# Designing a minibinder for a BYS1 domain protein

The target is a BYS1 domain protein from Pleosporales.

Target sequence: MFAKSLLLTLALAATTLATGQSIIKNKCGFPVWITSVDHEPHPTISLAAGGTWSEPQRYDPATGISIKIGTYEGALYTGGPIIQFAYTAYPPPYIYYDISTSYGYDPKFIGEIIDLSGSATGAPEIVWNGGPESNQNTKAYAGDTDLILTLCA

Starting binder sequence: MKKEVKVKKLSEKEYSFDVFIDGEKIGAAIVDISNPKAIDMELDKPPLTNEELMIMRELSEEALAKL

All structures and binding effects described here come from calculation, and none has been measured.

## Mutant 1

The binder's Ala38, in strand 4, rests against target Pro124. What happens with valine in place of Ala38?

Result: Predicted affinity is much lower, and the starting design remains the parent, the best design so far. The mutant cannot be placed on the target with confidence. Valine branches close to the backbone and probably needs more room than this spot offers.

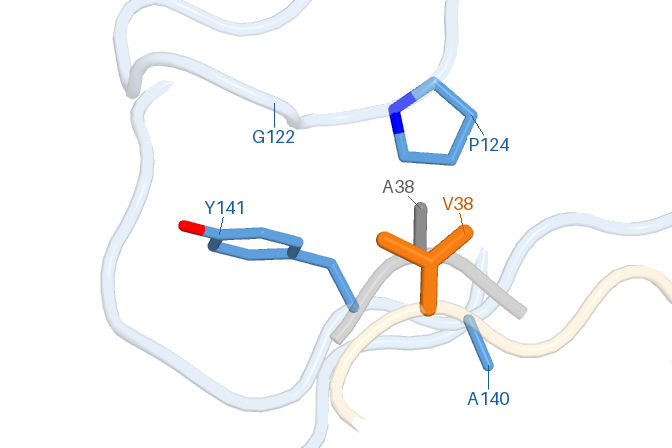
Valine in place of binder Ala38 near target Gly122, Pro124, Ala140 and Tyr141, with the old side chain gray, the new one orange and target residues blue. Dashes in these pictures mark polar contacts in a single prediction; the text goes by what most predictions agree on, which may be fewer bonds.

## Mutant 2

Binder Met41 lies against target Tyr96 and Thr138, pairing backbones with the latter, while Arg57 in helix 1 meets target Pro91 and Tyr94. What does phenylalanine in place of both do?

Result: Predicted affinity is about the same, so the parent stays. Phe41 keeps the backbone pairing and trades Tyr96 for target Ala140. Phe57 settles among target Tyr90, Tyr94, Tyr96 and Ala140. Aromatic rings seem to fit here, although gains and losses may cancel.

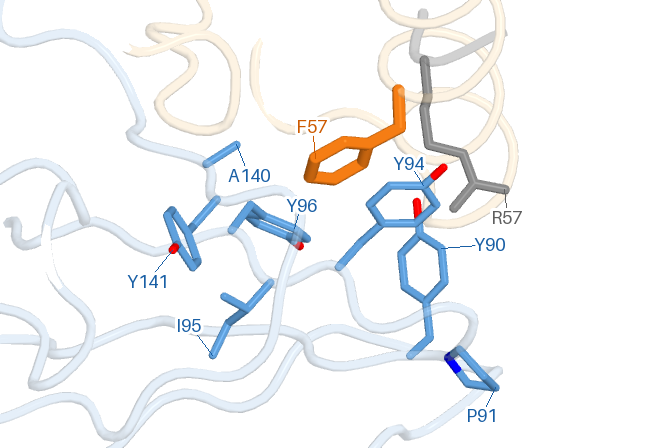
Phenylalanine in place of binder Arg57, with target Tyr90, Pro91, Tyr94 and Tyr96.

## Mutant 3

Binder Ile30, in strand 3, has no lasting target contact, and Glu42, in strand 4, leans on target Asn137. How does tyrosine in place of each fare?

Result: The mutant is disfavored by the calculation and dropped. Tyr30 stays clear of the target and Tyr42 still meets Asn137, but binder Ile39 and Asp40 lose packing against target Ala140 and Asn137, respectively. The added bulk may unsettle strand 4.

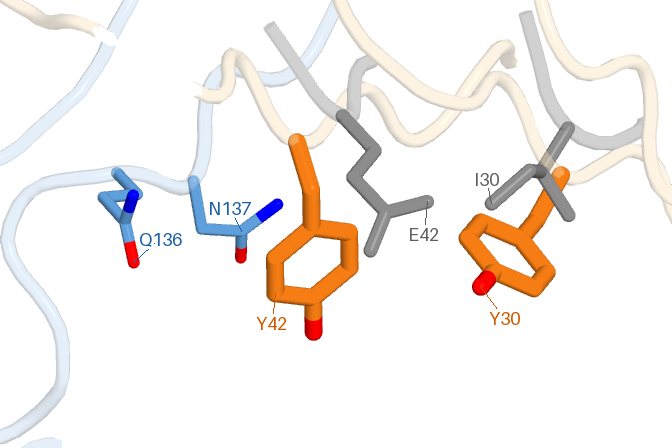
Tyrosine in place of binder Glu42 and Ile30, with target Gln136 and Asn137.

## Mutant 4

In the binder's helix 1, Met54 touches target Tyr90 and Pro91, and Glu61 hydrogen-bonds to target Tyr94. What follows from arginine in place of both?

Result: The pair is predicted to strengthen binding, and this mutant becomes the parent. Arg54 only grazes Tyr90, and Arg61 only grazes target Ala142. Elsewhere, binder Asn50 and Leu53 gain contact with Tyr90, and Ile39 with target Tyr141. The benefit may come from a subtle reseating of the binder, and neither arginine can be credited alone.

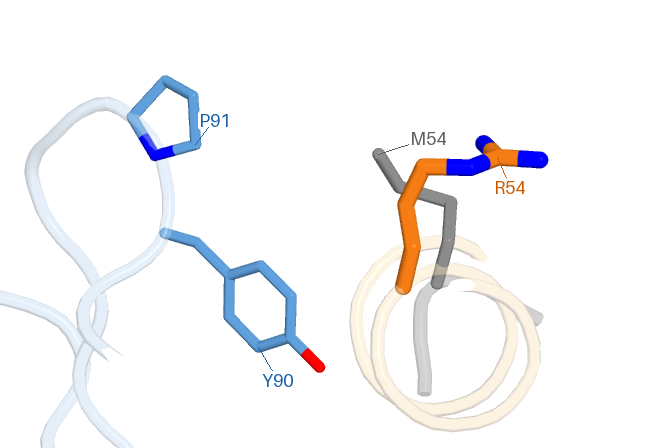
Arginine in place of binder Met54, with target Tyr90 and Pro91.

## Mutant 5

Binder Lys37, in the loop before strand 4, lies along target Tyr141 and Ala142 and shares a backbone hydrogen bond with Ala142. Met41 sits against target Tyr96 and Thr138. What about arginine in place of both Lys37 and Met41?

Result: The calculation strongly disfavors the mutant, and the parent is kept. No reliable complex emerges. A charged group may be costly in methionine's partly hydrophobic niche, though either substitution could be responsible.

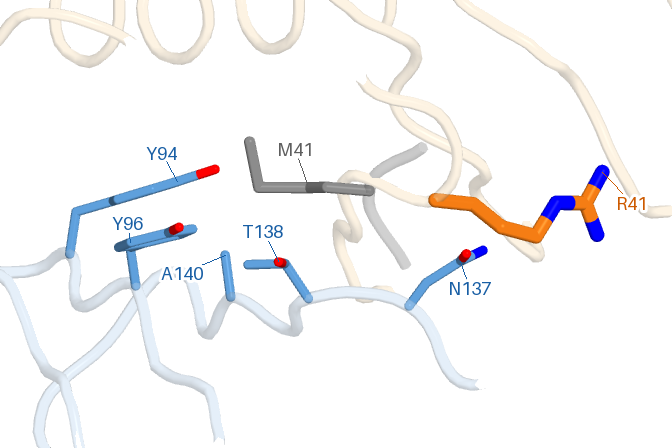
Arginine in place of binder Met41, overlaid on the parent's pose, with target Tyr94, Tyr96, Thr138 and Ala140.

## Mutant 6

Binder Met41 spans target Tyr96 and Thr138, and Arg57 now leans on target Tyr94. What is the effect of threonine in place of Met41 and valine in place of Arg57?

Result: Predicted affinity is far lower, and neither is kept. Thr41 hydrogen-bonds to the backbone of Thr138 but no longer reaches Tyr96. Val57 touches both tyrosines, while binder Ile39 loses target Tyr94 and Tyr141. Threonine may fill its site poorly, and valine's branching tends to be unfavorable in a helix.

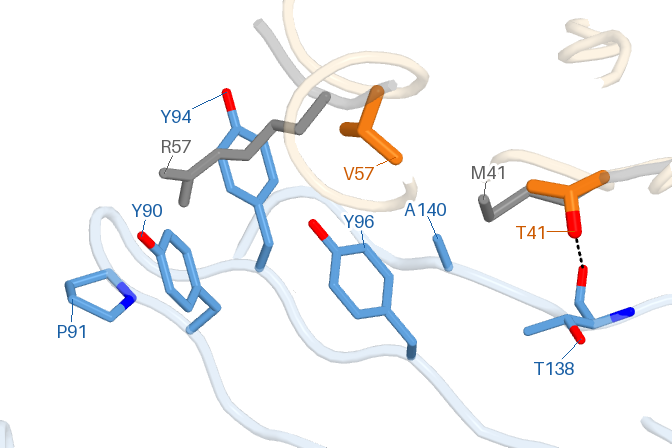
Threonine in place of binder Met41 and valine in place of Arg57, with target Tyr94, Tyr96, Thr138 and Ala140.

## Mutant 7

Binder Ile39 nestles among target Tyr94, Ala140 and Tyr141 and pairs backbones with Ala140, whereas Glu42 just brushes target Asn137. What comes of lysine in place of Ile39 and serine in place of Glu42?

Result: These substitutions are predicted to weaken binding greatly and are discarded. The bound arrangement is uncertain. Putting a charge into isoleucine's hydrophobic site is the likelier cause, but it is not tested separately.

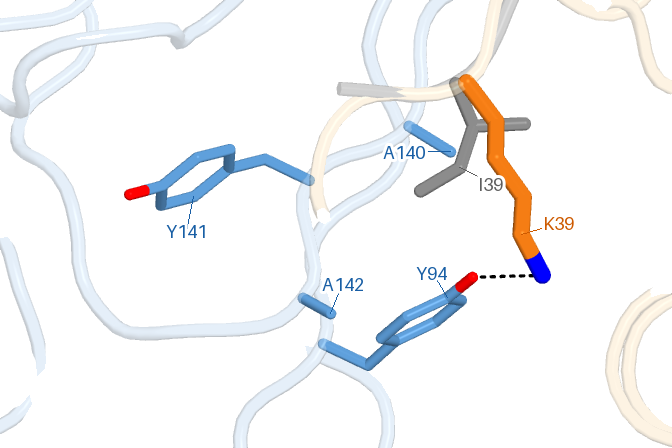
Lysine in place of binder Ile39, with target Tyr94, Ala140, Tyr141 and Ala142.

## Mutant 8

On the binder's strand 4, Glu42 and Leu43 make only glancing contact with target Asn137 and Thr138, respectively. How does phenylalanine in place of each affect binding?

Result: The mutant is heavily disfavored by the calculation, leaving the parent unchanged. With no dependable model of the complex, contacts cannot explain the loss. Adjacent rings might crowd the strand or disturb the binder's own fold.

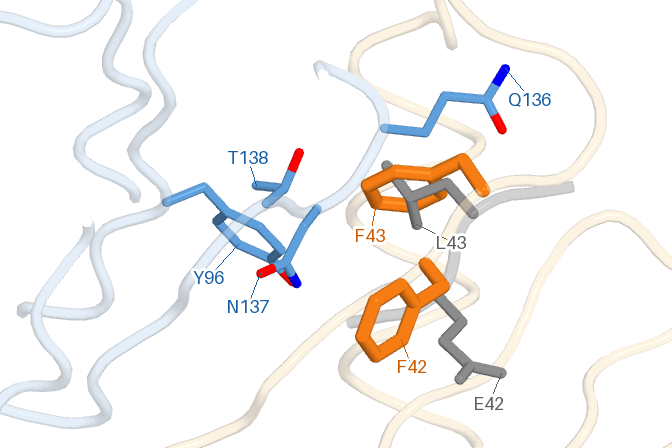
Phenylalanine in place of binder Leu43 and Glu42, with target Tyr96, Gln136, Asn137 and Thr138.

## Mutant 9

Binder Ala38 still sets its methyl group against target Pro124. What happens with glycine in place of Ala38?

Result: Predicted affinity is higher, and Gly38 is carried into the new parent. It lightly touches target Gly122, Pro124, Ala140 and Tyr141, and binder Asn35 now nestles against Gly122. Together with the valine result, this suggests a tight spot where losing the side chain lets the binder draw closer.

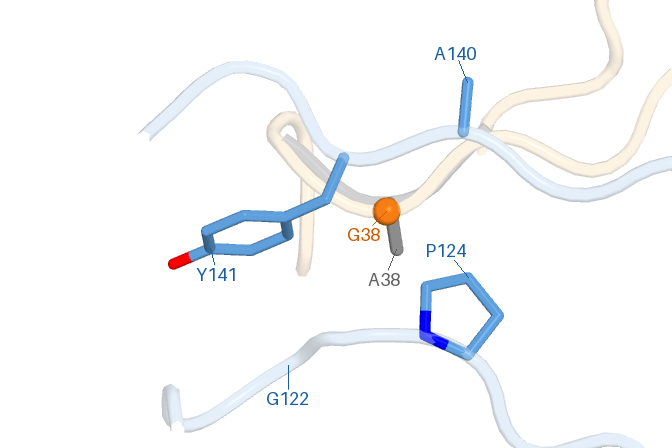
Glycine in place of binder Ala38, with target Gly122, Pro124, Ala140 and Tyr141.

## Mutant 10

Binder Pro46, in the loop before helix 1, makes no persistent target contact. What does glutamate in place of Pro46 do?

Result: Predicted affinity is essentially unchanged, and the parent stands. Glu46 also stays off the target, although binder Leu53 gains contact with target Thr88. The position is probably exposed enough to tolerate a charge.

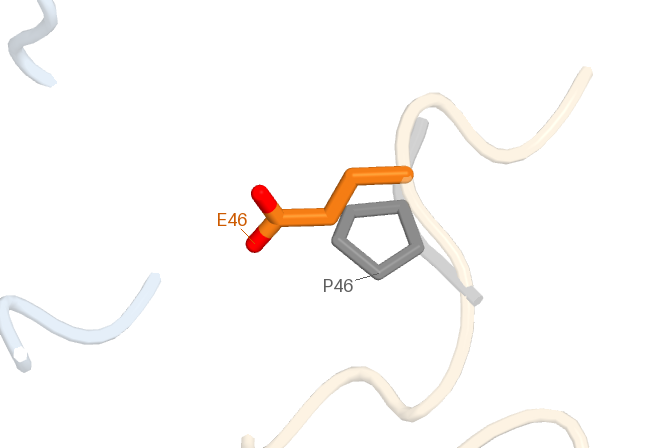
Glutamate in place of binder Pro46, with no target residue near enough to draw.

## Mutant 11

Binder Lys37 runs alongside target Tyr141 and Ala142, its backbone bonded to the latter. How does isoleucine in place of Lys37 fare?

Result: This substitution is predicted to weaken binding sharply and is not adopted. No convincing placement is found. Since arginine here also belongs to a strongly disfavored mutant, the site may depend on lysine's particular combination of a slender chain and a terminal amine.

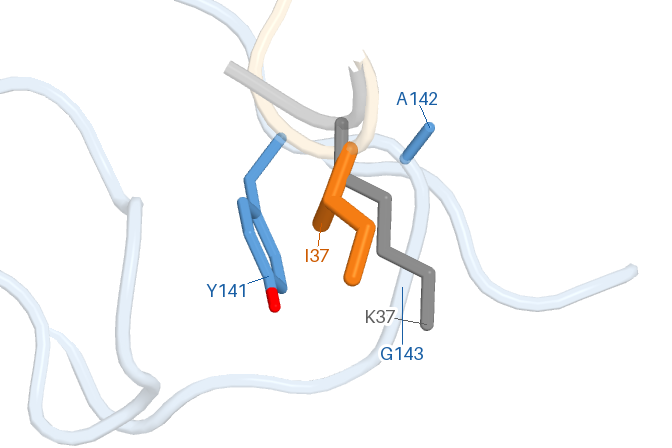
Isoleucine in place of binder Lys37, overlaid on the parent's pose, with target Tyr141, Ala142 and Gly143.

## Mutant 12

Binder Glu51, in helix 1, has no regular target partner. Arg57 touches target Tyr94 and hydrogen-bonds to the backbone of target Pro92. What follows from leucine in place of Glu51 and glutamate in place of Arg57?

Result: Predicted affinity is much lower, so the parent is retained. Leu51 remains away from the target. Glu57 meets Tyr94 and hydrogen-bonds to target Tyr96, but binder Leu53 loses its backbone bond to Tyr96, and Ile39 loses packing against Tyr94 and target Ala140. The glutamate may displace more useful interactions, though leucine's share is unknown.

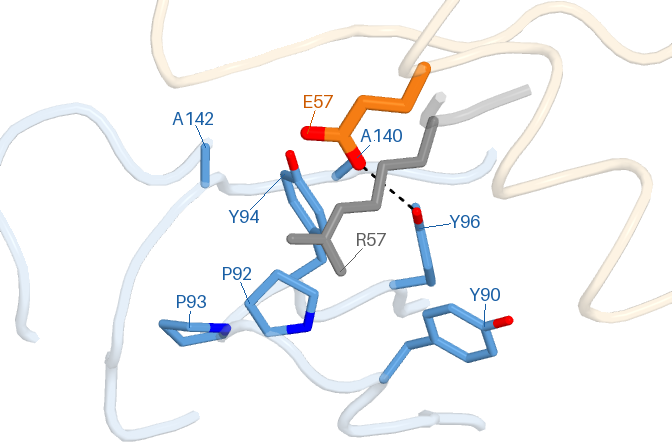
Glutamate in place of binder Arg57, with target Pro92, Tyr94, Tyr96 and Ala140.

## Mutant 13

Binder Leu43 skims target Thr138. Asn50, in helix 1, rests on target Tyr59 and hydrogen-bonds to the backbone of target Asp60 and Pro61. What about phenylalanine in place of Leu43 and alanine in place of Asn50?

Result: The calculation strongly disfavors the pair, and both are dropped. How the mutant would sit on the target is unclear. Alanine lacks the amide that grips this target loop, but Phe43 also appears in mutant 8 and could contribute to the loss.

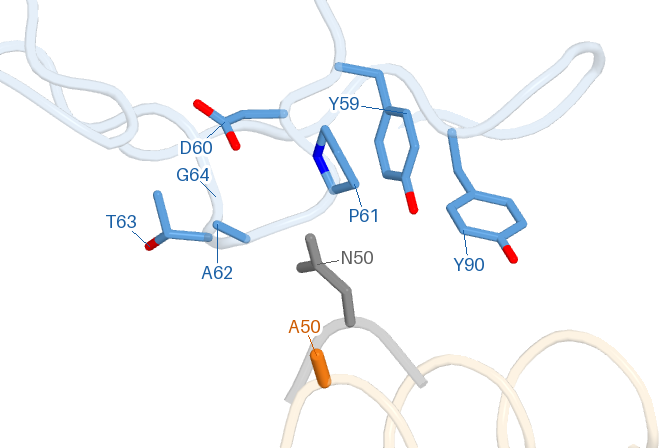
Alanine in place of binder Asn50, with target Tyr59, Asp60, Pro61 and Thr63.

## Mutant 14

Binder Leu53, in helix 1, presses against target Tyr96 and hydrogen-bonds to it through the backbone. What is the effect of arginine in place of Leu53?

Result: Predicted affinity is far lower, and leucine stays. The calculation gives no trustworthy complex. A charged side chain is probably hard to bury against this aromatic surface, where leucine sheds water readily.

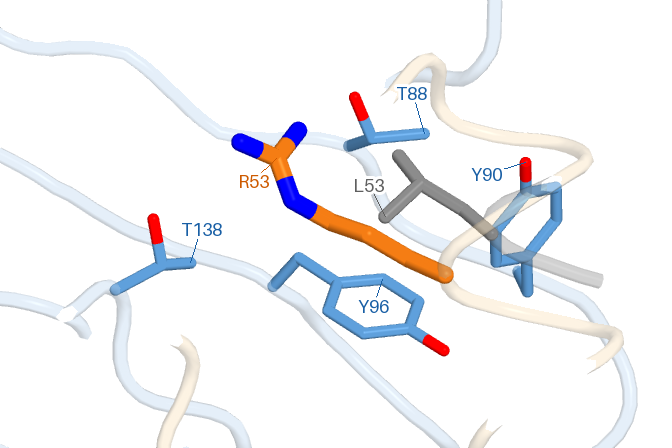
Arginine in place of binder Leu53, overlaid on the parent's pose, with target Thr88, Tyr90, Tyr96 and Thr138.

## Mutant 15

Binder Lys37 contacts target Tyr141 and Ala142, while Asp40 hydrogen-bonds to target Asn137 and forms a salt bridge with target Lys139. What comes of methionine in place of Lys37 and serine in place of Asp40?

Result: The combination is predicted to weaken binding greatly and is set aside. Met37 preserves lysine's contacts. Ser40 hydrogen-bonds to Lys139 but gives up Asn137 and the salt bridge. Losing that charge pair is a plausible cause, although the missing amine at position 37 may matter too.

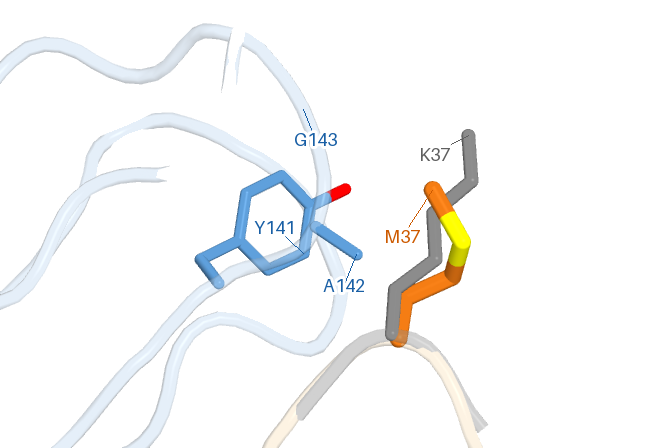
Methionine in place of binder Lys37, with target Tyr141, Ala142 and Gly143.

## Mutant 16

Binder Pro46 sits away from the target, and Arg57 reaches target Tyr94 and the backbone of target Pro92. What happens with glutamate in place of Pro46 and glycine in place of Arg57?

Result: The mutant is favored by the calculation and becomes the parent, carrying both substitutions. Glu46 has no steady partner, while the Gly57 backbone hydrogen-bonds to target Tyr96. Binder Leu53 adds contacts with target Thr88 and Tyr90, and Met41 with target Lys139, though Asp40 lets go of target Asn137.

Because Glu46 alone makes little difference, glycine probably drives the gain. Having no side chain may let the helix settle closer to the tyrosines than even a short valine would allow.

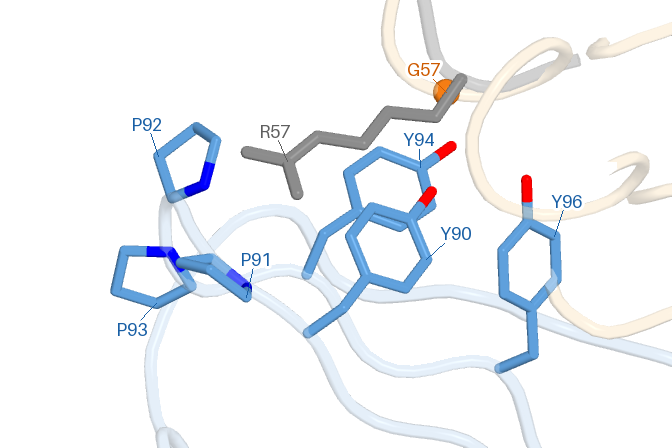
Glycine in place of binder Arg57, with target Tyr90, Pro92, Tyr94 and Tyr96.

## Mutant 17

Binder Leu53 lies against target Thr88 and Tyr96, with backbone hydrogen bonds to target Tyr90 and Tyr96. Arg54 rests on Tyr90 and hydrogen-bonds to target Tyr59. How do aspartate in place of Leu53 and leucine in place of Arg54 fare?

Result: Predicted affinity is much lower, and the parent holds. Asp53 contacts Tyr90 and Tyr96 but loses Thr88, while Leu54 keeps Tyr90 without bonding to Tyr59. As with arginine at position 53, burying a charge is probably costly, though the lost Tyr59 bond may also count.

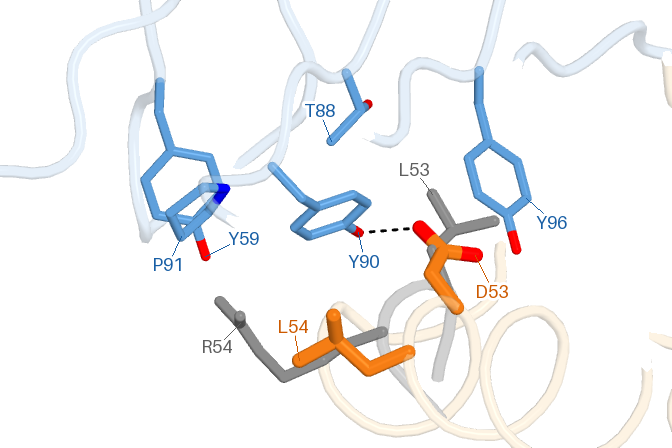
Aspartate in place of binder Leu53 and leucine in place of Arg54, with target Tyr59, Thr88, Tyr90 and Tyr96.

## The best design

Mutant 16 is the best overall, with a confidently modelled interface and much higher predicted affinity than the start. It has glycine in place of Ala38 and Arg57, glutamate in place of Pro46, and arginine in place of Met54 and Glu61.

Final binder sequence: MKKEVKVKKLSEKEYSFDVFIDGEKIGAAIVDISNPKGIDMELDKEPLTNEELRIMGELSREALAKL

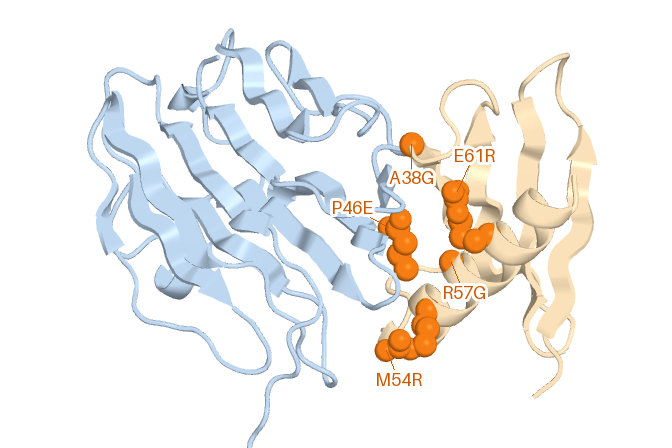
The whole final complex, with the target pale blue, the binder pale orange and side chains that differ from the start as orange spheres.

## What this target wants

The predictions favor a binder strand and its preceding loop running along target Thr138 to Ala142, held by backbone hydrogen bonds from Lys37, Ile39 and Met41. They favor lysine at binder position 37, hydrophobic side chains at 39 and 41, and aspartate at 40 facing target Lys139. Glycine suits position 38, beside target Pro124.

On the binder's helix, they favor hydrophobic Leu53 against target Thr88 and Tyr96, and glycine at 57, whose backbone bonds to Tyr96. The Asn50 amide holds the target loop at Asp60 and Thr63. Arg54 meets target Tyr59 and Tyr90, and Arg61 meets target Tyr94 and Ala142, although these arginines are supported only as a pair.

The clearest things to avoid, according to the predictions, are added bulk at binder position 38, isoleucine at 37 and a charge at 53. Substitutions tested only in pairs also caution against charges at 39 or 41, aromatic rings at 42 or 43, valine or glutamate at 57, and removing the polar groups of Asp40 or Asn50.